Biochemist: The target is a 100-residue WXG family protein from Eubacteriales. What kind of site does it offer?

Structural biologist: A helical surface that mixes charged, aromatic and aliphatic side chains.

Biochemist: Here is the target sequence: MSESVIRKLDTSKMDAAIKAFSEGVKEYNNIRTTVKLATTNLFLDWSGKGRNAFEKDYEAIYIQLKDIEDILYELYNALVDGLSAYISSDEALNKKMTR

The binder is a nanobody, numbered sequentially along its chain, and it starts as: DVQLVESGGGLVQAGGSLRVSCAASGRTLRNYTVGWFRQAPGKEREFVAAIHWGVGITYYADSVKGRFTISRDSAKNTVYLQMNSLKPEDTAVYYCAAVRGIRARGYPPPSEYDYWGQGTQVTVSS

Co-folded model of the target and the binder:
Amino acid sequence: MSESVIRKLDTSKMDAAIKAFSEGVKEYNNIRTTVKLATTNLFLDWSGKGRNAFEKDYEAIYIQLKDIEDILYELYNALVDGLSAYISSDEALNKKMTR
Amino acid sequence: DVQLVESGGGLVQAGGSLRVSCAASGRTLRNYTVGWFRQAPGKEREFVAAIHWGVGITYYADSVKGRFTISRDSAKNTVYLQMNSLKPEDTAVYYCAAVRGIRARGYPPPSEYDYWGQGTQVTVSS
């Protein structure tokens, strides 16, 4: 089996993984935004000590939701950069081996 | 490396609509955030909207939310800013800019963008 066949299959799998991951990142962003909107609307119509206690708890949870989103973004950046670095390293290794 | 060319600016009456375009060339934009900034006379350049090319996540300044929509067309390698319900306060030179990466916290400040277009004038008359 030729090296060109192996590289084409690996690149196609990496491209598919990047696409799937970008779709997941976008969906997580939609979920976080939806939760923020729904909670903001709830607080507009609600007052009292129970509301204030819930709002405090929600703010702590919302910070965690944003932290997870930051991790997903860093992973996306690393995946895209890693694909570029992997392809470059593989090409350099092939040059060295064919000499 | 990346070249950005804005177009579509002009004169429009308040309440009207206008679409500005940013055509990109030079390299793939897969992991780039492309944004719009604007600068009115005597004011600092301010963020308007941005989109991450590969993921499609969008960012908007509070002053334009609900009125402006950013989008992209991969076939034309172009980012669009649809501006509706225009106000005289929207009058400015609109600049397209690009920076590598996706960011969780809002929009990067202008100093972080690596590539800039020449700008297109948008004038909203009362």
């Amino acid at each position: 089996m030729s090296e060109s066949v192996i590289r084409k299959l690996d690149t196609s799998k990496m491209d598919a993984a990047i696409k799937a991951f970008s779709e997941g990142v976008k969906e997580y962003n939609n979920i976080r935004t939806t939760v923020k909107l729904a909670t903001t609307n709830l607080f507009l119509d609600w007052s009292g000590k129970g509301r204030n206690a819930f709002e405090k708890d929600y703010e702590a949870i919302y910070i965690q939701l944003k932290d997870i989103e930051d991790i997903l973004y860093e992973l996306y950046n690393a995946l895209v950069d890693g694909l570029s670095a992997y392809i470059s390293s593989d090409e350099a290794l092939n040059k060295k081996m064919t000499r | 490396d990346v070249q950005l060319v804005e177009s579509g600016g002009g004169l429009v009456q308040a309440g009207g609509s206008l679409r500005v375009s940013c055509a990109a060339s030079g390299r793939t934009l897969r992991n780039y955030t492309v944004g719009w900034f604007r600068q009115a006379p005597g004011k600092e350049r301010e963020f308007v909207a941005a989109i991450h090319w590969g993921v499609g996540i969008t960012y908007y300044a509070d002053s334009v939310k609900g009125r402006f929509t950013i989008s992209r067309d991969s076939a034309k390698n172009t980012v669009y800013l649809q501006m509706n319900s225009l106000k005289p306060e929207d009058t400015a030179v609109y600049y397209c800019a690009a920076v590598r990466g996706i960011r969780a916290r809002g929009y990067p400040p202008p100093s972080e963008y690596d590539y800039w277009g020449q700008g297109t004038q948008v004038t909203v008359s009362s």

Structural biologist: That design has no reliable placement on the target. All the structures here are computed, so every effect on binding is a prediction rather than a measurement.

Biochemist: The first mutant has R30Q in CDR1, V55Y in CDR2 and G101N in CDR3. How does it compare with the start?

Structural biologist: There are no dependable old contacts to cite. The set is expected to hurt, and with the mutant also lacking a settled position, the structures offer no reason.

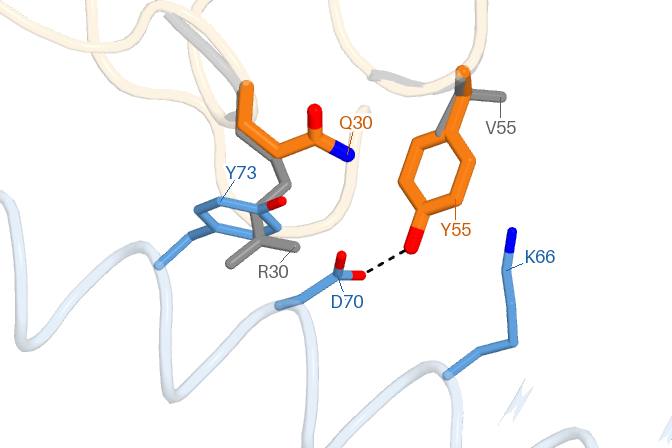
Binder mutations V55Y and R30Q with target K66, D70 and Y73, with old side chains in gray, new ones in orange and target residues in blue. Throughout, dashed lines are the polar contacts of just the one model drawn; the text follows the consensus of the predictions, so the two can differ.

Biochemist: What about G54S, I57L and G101D?

Structural biologist: Again the old residues have no known partners. These mutations are predicted to impair binding. Replacing two glycines may restrict the loops, but no trustworthy complex emerges to support that.

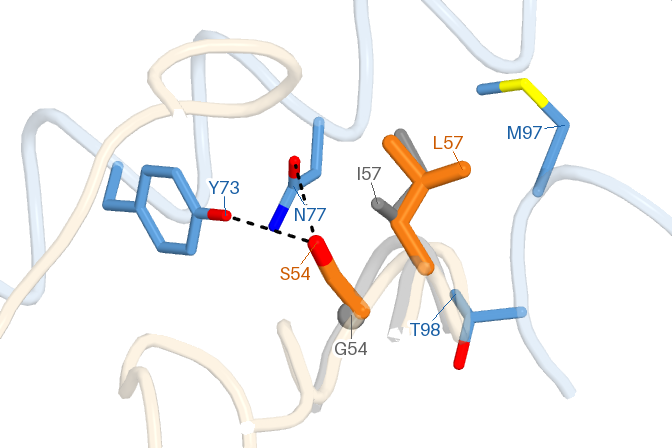
Binder mutations I57L and G54S with target Y73, N77, M97 and T98.

Biochemist: And H52L with R103L?

Structural biologist: Neither original has an established contact. Swapping these polar residues for leucines is expected to hurt. The placement stays uncertain, so the start remains the incumbent, our best design so far.

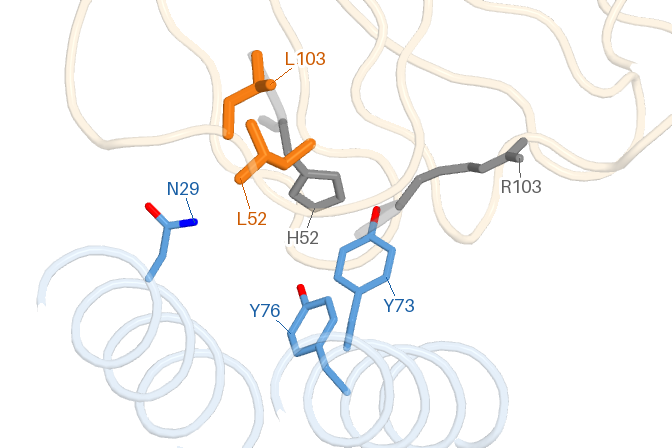
Binder mutations H52L and R103L with target N29, Y73 and Y76.

Biochemist: Suppose we make G54E and R103K.

Structural biologist: Neither has a defined partner beforehand. The pair is predicted to improve binding greatly, and this mutant becomes the incumbent. It docks convincingly: binder E54 lies against target S22 and Y76 and hydrogen-bonds to that tyrosine, while binder K103 just grazes target Y73. The glutamate may supply an anchor that glycine cannot, though the two mutations share the credit.

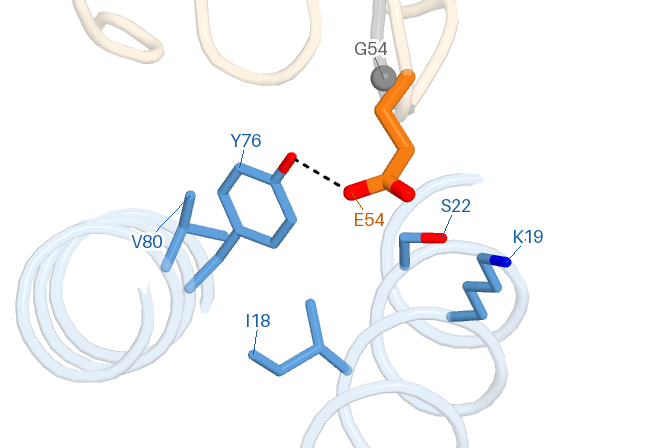
Binder mutation G54E with target I18, K19, S22, Y76 and V80.

Biochemist: From there, what do I57P and Y59L do in CDR2?

Structural biologist: Binder I57 rests on target N29 and Y73, and binder Y59 brushes the same tyrosine. The mutations are expected to hurt badly. The binder loses its defined position, perhaps because proline constrains the backbone and gives up isoleucine's packing.

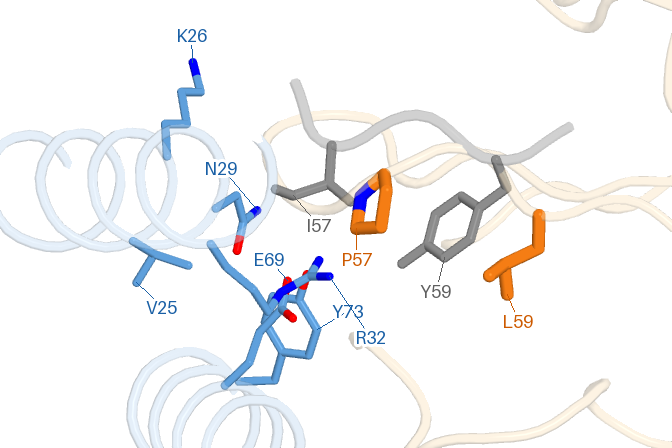
Binder mutations I57P and Y59L with target residues including N29 and Y73.

Biochemist: What if H52A comes with E54G, restoring that glycine?

Structural biologist: Both binder residues lean on target Y76, and E54 also hydrogen-bonds to it and touches target S22. Trimming them is predicted to impair binding severely. No reliable complex remains, which suggests that contact with Y76 matters without telling us which loss costs more.

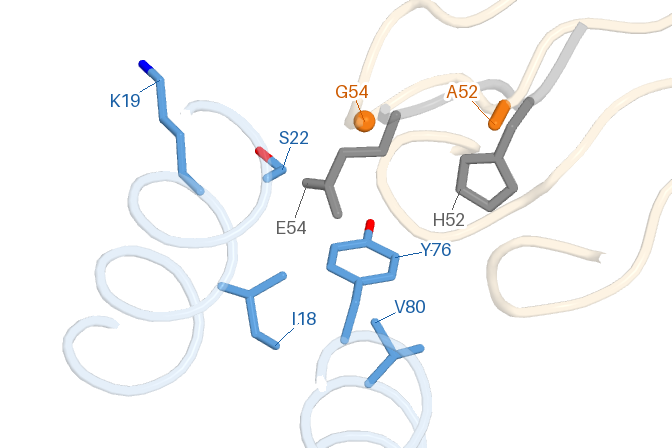
Binder mutations E54G and H52A with target residues including S22 and Y76.

Biochemist: How about R30W and N31S in CDR1?

Structural biologist: Binder R30 forms a salt bridge with target D15 and lies along I18 and V80. Binder N31 meets target Y76 and V80 and hydrogen-bonds to N77. This pair is expected to hurt a great deal, and the docking becomes uncertain. Tryptophan cannot make the salt bridge, and serine may be too short to replace asparagine.

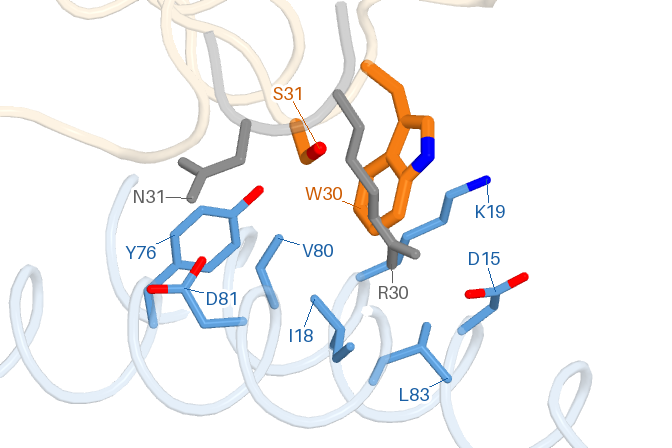
Binder mutations R30W and N31S with target residues including D15, I18, Y76 and V80.

Biochemist: Take H52S, G101H and G106D together.

Structural biologist: Binder H52 sits against target Y76, G101 skims target N77, and G106 has no consistent partner. The trio is predicted to improve binding substantially, so all three carry forward in the new incumbent. Binder H101 now spans target D70, Y73 and E74, and binder S52 meets Y73. D106 still has no lasting contact.

Nearby, binder V55 gains target Y73 while binder I102 loses it. Binder K103 gains target D70, and binder A104 shifts its packing from D70 to K66, losing a backbone hydrogen bond to that lysine. Histidine's polar ring plausibly suits a tyrosine flanked by acids, but no mutation is isolated here.

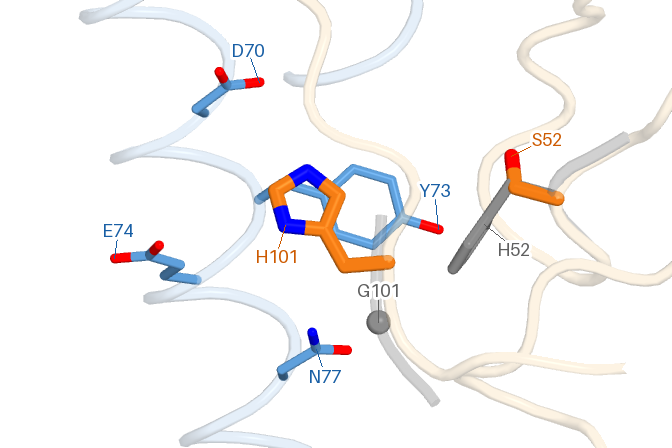
Binder mutations G101H and H52S with target D70, Y73, E74 and N77.

Biochemist: What happens with N31D and A104S?

Structural biologist: Binder N31 touches target Y76 and V80 and now hydrogen-bonds to both N77 and D81. Binder A104 rests on target K66, with a backbone hydrogen bond to D70. The mutations are expected to hurt. Binder D31 keeps only V80 and brings its negative charge near target D81, a likely repulsion. Binder S104 adds a hydrogen bond to D70, but binder R30 loses its bond to the target D15 backbone, and binder R105 leaves target I63.

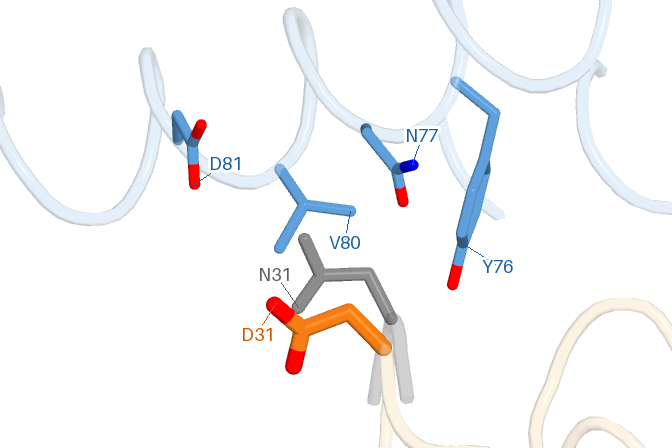
Binder mutation N31D with target Y76, N77, V80 and D81.

Biochemist: And N31F with S52N?

Structural biologist: Binder N31 has those same partners, and S52 touches target Y73. Together the mutations are predicted to impair binding sharply. Binder F31 reaches target I18 and V80 without the hydrogen bonds, and N52 finds no stable contact. The nanobody shifts, and its R30 loses I18 and two hydrogen bonds while approaching the positive target K19. New contacts from binder R100 to target S84 and binder H101 to target N77 apparently cannot compensate.

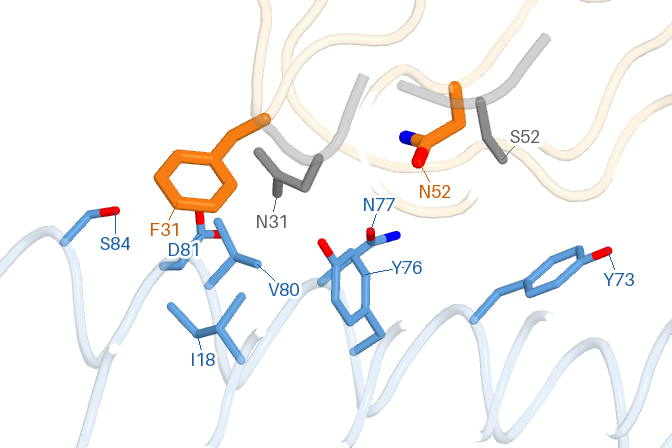
Binder mutations N31F and S52N with target residues including I18, Y73, N77 and V80.

Biochemist: Consider S52G, I57K and R105H.

Structural biologist: Binder S52 and I57 both contact target Y73, and I57 also meets N29. Binder R105 lies against target I63 and D67, forms a salt bridge with D67, and bonds through its backbone to D70. These mutations are expected to hurt considerably, leaving no credible placement. Histidine is shorter than arginine and mostly neutral, so the salt bridge probably suffers, though the CDR2 mutations could matter as much.

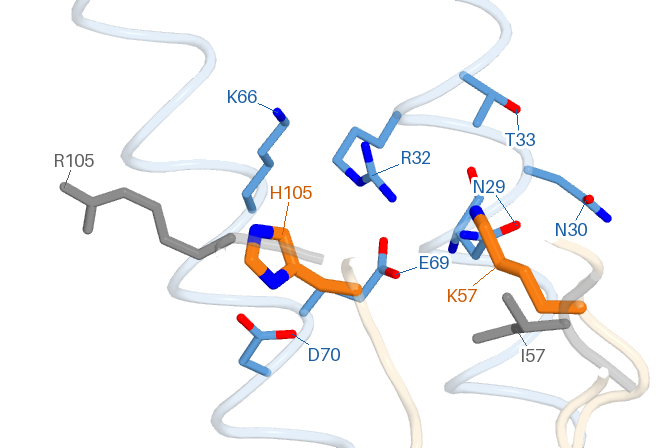
Binder mutations R105H and I57K with target residues including N29, K66 and D70.

Biochemist: What of G56E, Y59R and R105P?

Structural biologist: Binder G56 and Y59 lightly touch target K26 and Y73, respectively, while R105 holds target I63, D67 and D70. The combination is predicted to impair binding heavily. Binder E56 gains a salt bridge to K26 and R59 still grazes Y73, but P105 makes no lasting contact. The nanobody moves, bringing its H101 to target N77 and D81 and costing its R30 two hydrogen bonds and the I18 contact. Proline has neither a charge nor a backbone NH, so it may release that end of the interface.

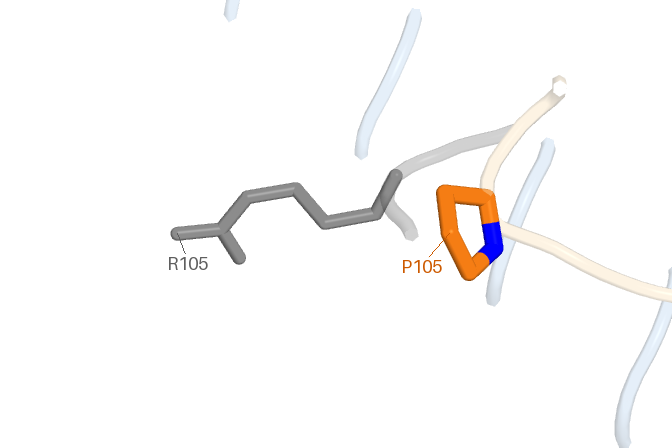
Binder mutation R105P, with no target residue close enough to be drawn.

Biochemist: How do K103R and A104S fare?

Structural biologist: Binder K103 touches target D70, and A104 touches K66 and bonds to D70 through its backbone. Predicted binding is essentially unchanged, so the incumbent stays. Binder R103 keeps D70, and S104 adds hydrogen bonds to D70 and the K66 backbone, while binder E54 loses target S22. The new bonds may merely replace bonds to water. This tolerance also points to N31D as the likelier problem in its earlier pairing with A104S.

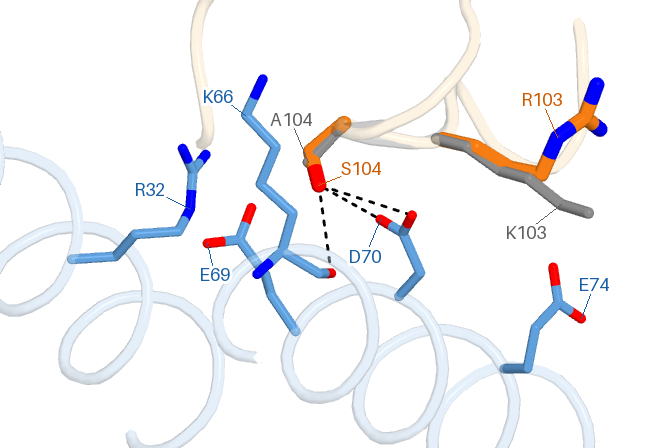
Binder mutations A104S and K103R with target residues including K66 and D70.

Biochemist: What about Y59R, K103E and R105K?

Structural biologist: Binder Y59 skims target Y73, K103 meets D70, and R105 engages I63, D67 and D70. The set is expected to hurt severely, and the complex is no longer well defined. Glutamate may be repelled by this acidic stretch, and lysine may not reproduce arginine's reach and hydrogen bonding.

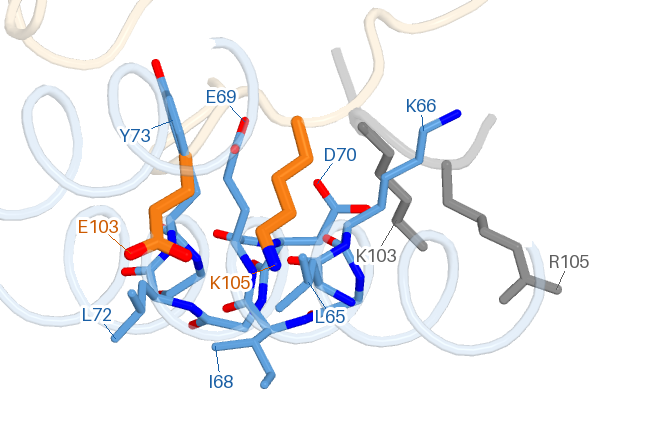
Binder mutations R105K and K103E with target residues including D67, D70 and Y73.

Biochemist: And R30D with E54N?

Structural biologist: Binder R30 pairs with target D15, hydrogen-bonds to its backbone, touches I18 and V80, and bonds through its own backbone to Y76. Binder E54 holds target S22 and Y76. These mutations are predicted to impair binding greatly, and no dependable placement survives. Aspartate would face a like charge at D15, and asparagine may fall short of Y76.

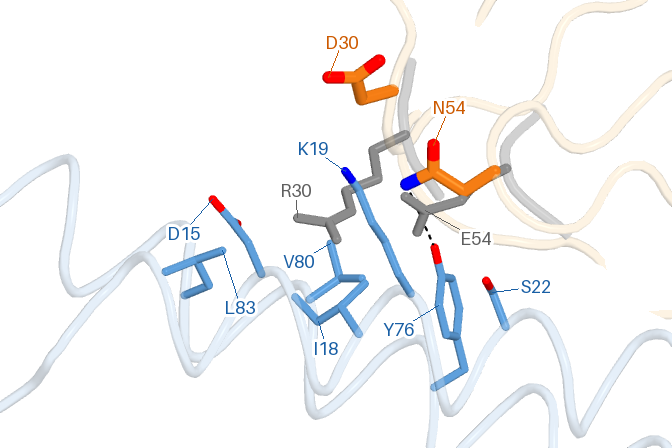
Binder mutations R30D and E54N with target residues including D15, I18, S22 and Y76.

Biochemist: Suppose S52F accompanies K103R.

Structural biologist: Binder S52 contacts target Y73, and K103 contacts D70. This pair is expected to hurt markedly. Binder F52 touches both Y73 and Y76, and A104 gains target E69, but R103 only brushes D70 and Y73. Binder V55, H101 and R105 lose target Y73, D70 and I63, respectively. Since K103R was tolerated earlier, the bulky phenylalanine probably displaces its neighbors.

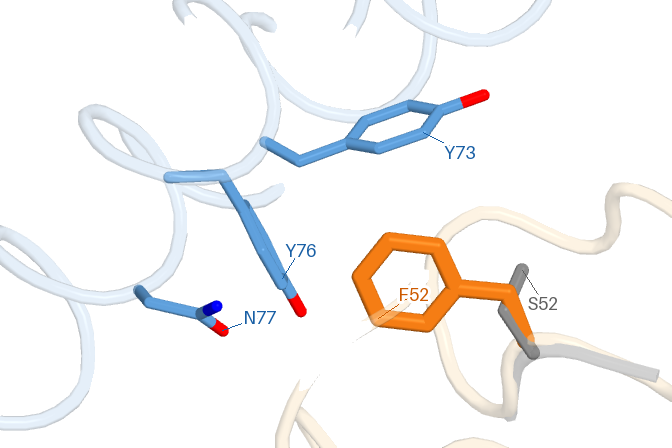
Binder mutation S52F with target Y73, Y76 and N77.

Biochemist: How about I57W and H101I?

Structural biologist: Binder I57 rests on target N29 and Y73, and H101 on D70, Y73 and E74. The mutations are predicted to impair binding drastically, with the docking left unresolved. Tryptophan may crowd its spot, and isoleucine may suit the acidic patch poorly.

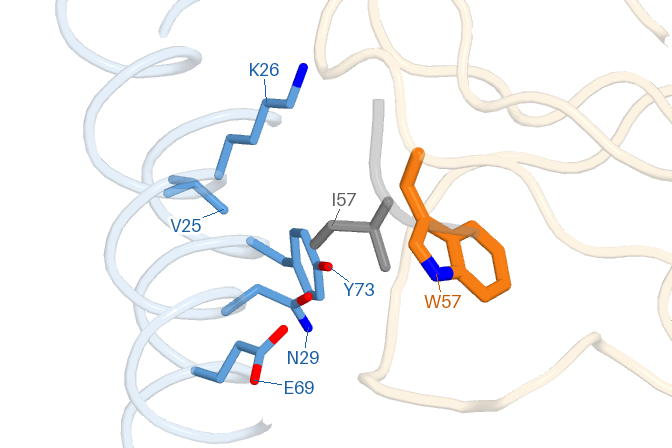
Binder mutation I57W with target residues including N29 and Y73.

Biochemist: Which design comes out best overall?

Structural biologist: The incumbent carrying H52S, G54E, G101H, R103K and G106D. It has a confidently modeled interface and is predicted to bind far better than the start.

Its sequence is: DVQLVESGGGLVQAGGSLRVSCAASGRTLRNYTVGWFRQAPGKEREFVAAISWEVGITYYADSVKGRFTISRDSAKNTVYLQMNSLKPEDTAVYYCAAVRHIKARDYPPPSEYDYWGQGTQVTVSS

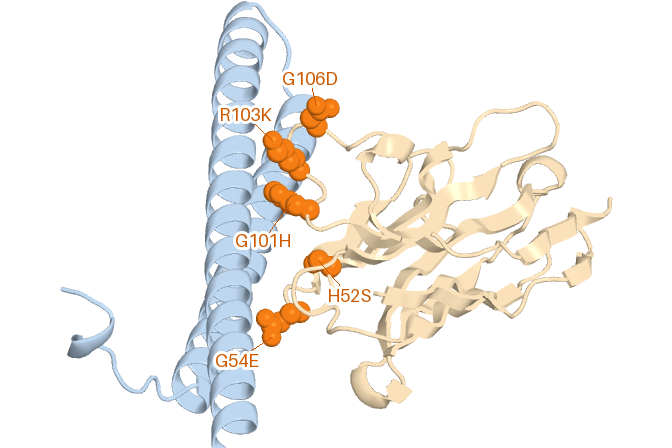
The final complex, with the target in pale blue, the binder in pale orange and side chains that differ from the start as orange spheres.

Biochemist: So what does this target want from a binder?

Structural biologist: The predictions favor close packing around target Y73 and Y76, with positive partners for the surrounding acids. That means binder R30 for target D15, R100 for D81 and R105 for D67, with lysine or arginine at binder 103 beside D70. They also favor a neutral hydrogen-bonding amide at binder 31, glutamate at 54 for target Y76, and histidine at 101 across target D70, Y73 and E74. Binder S52, V55 and I57 supply compact packing on Y73, and alanine or serine fits at 104.

The mutations came in groups, so individual preferences remain inferences. With that caution, the predictions argue against acids at binder 30, 31 and 103, large aromatics at 30, 31, 52 and 57, proline at 57 or 105, and gaining a new contact at the expense of the arginines at either end.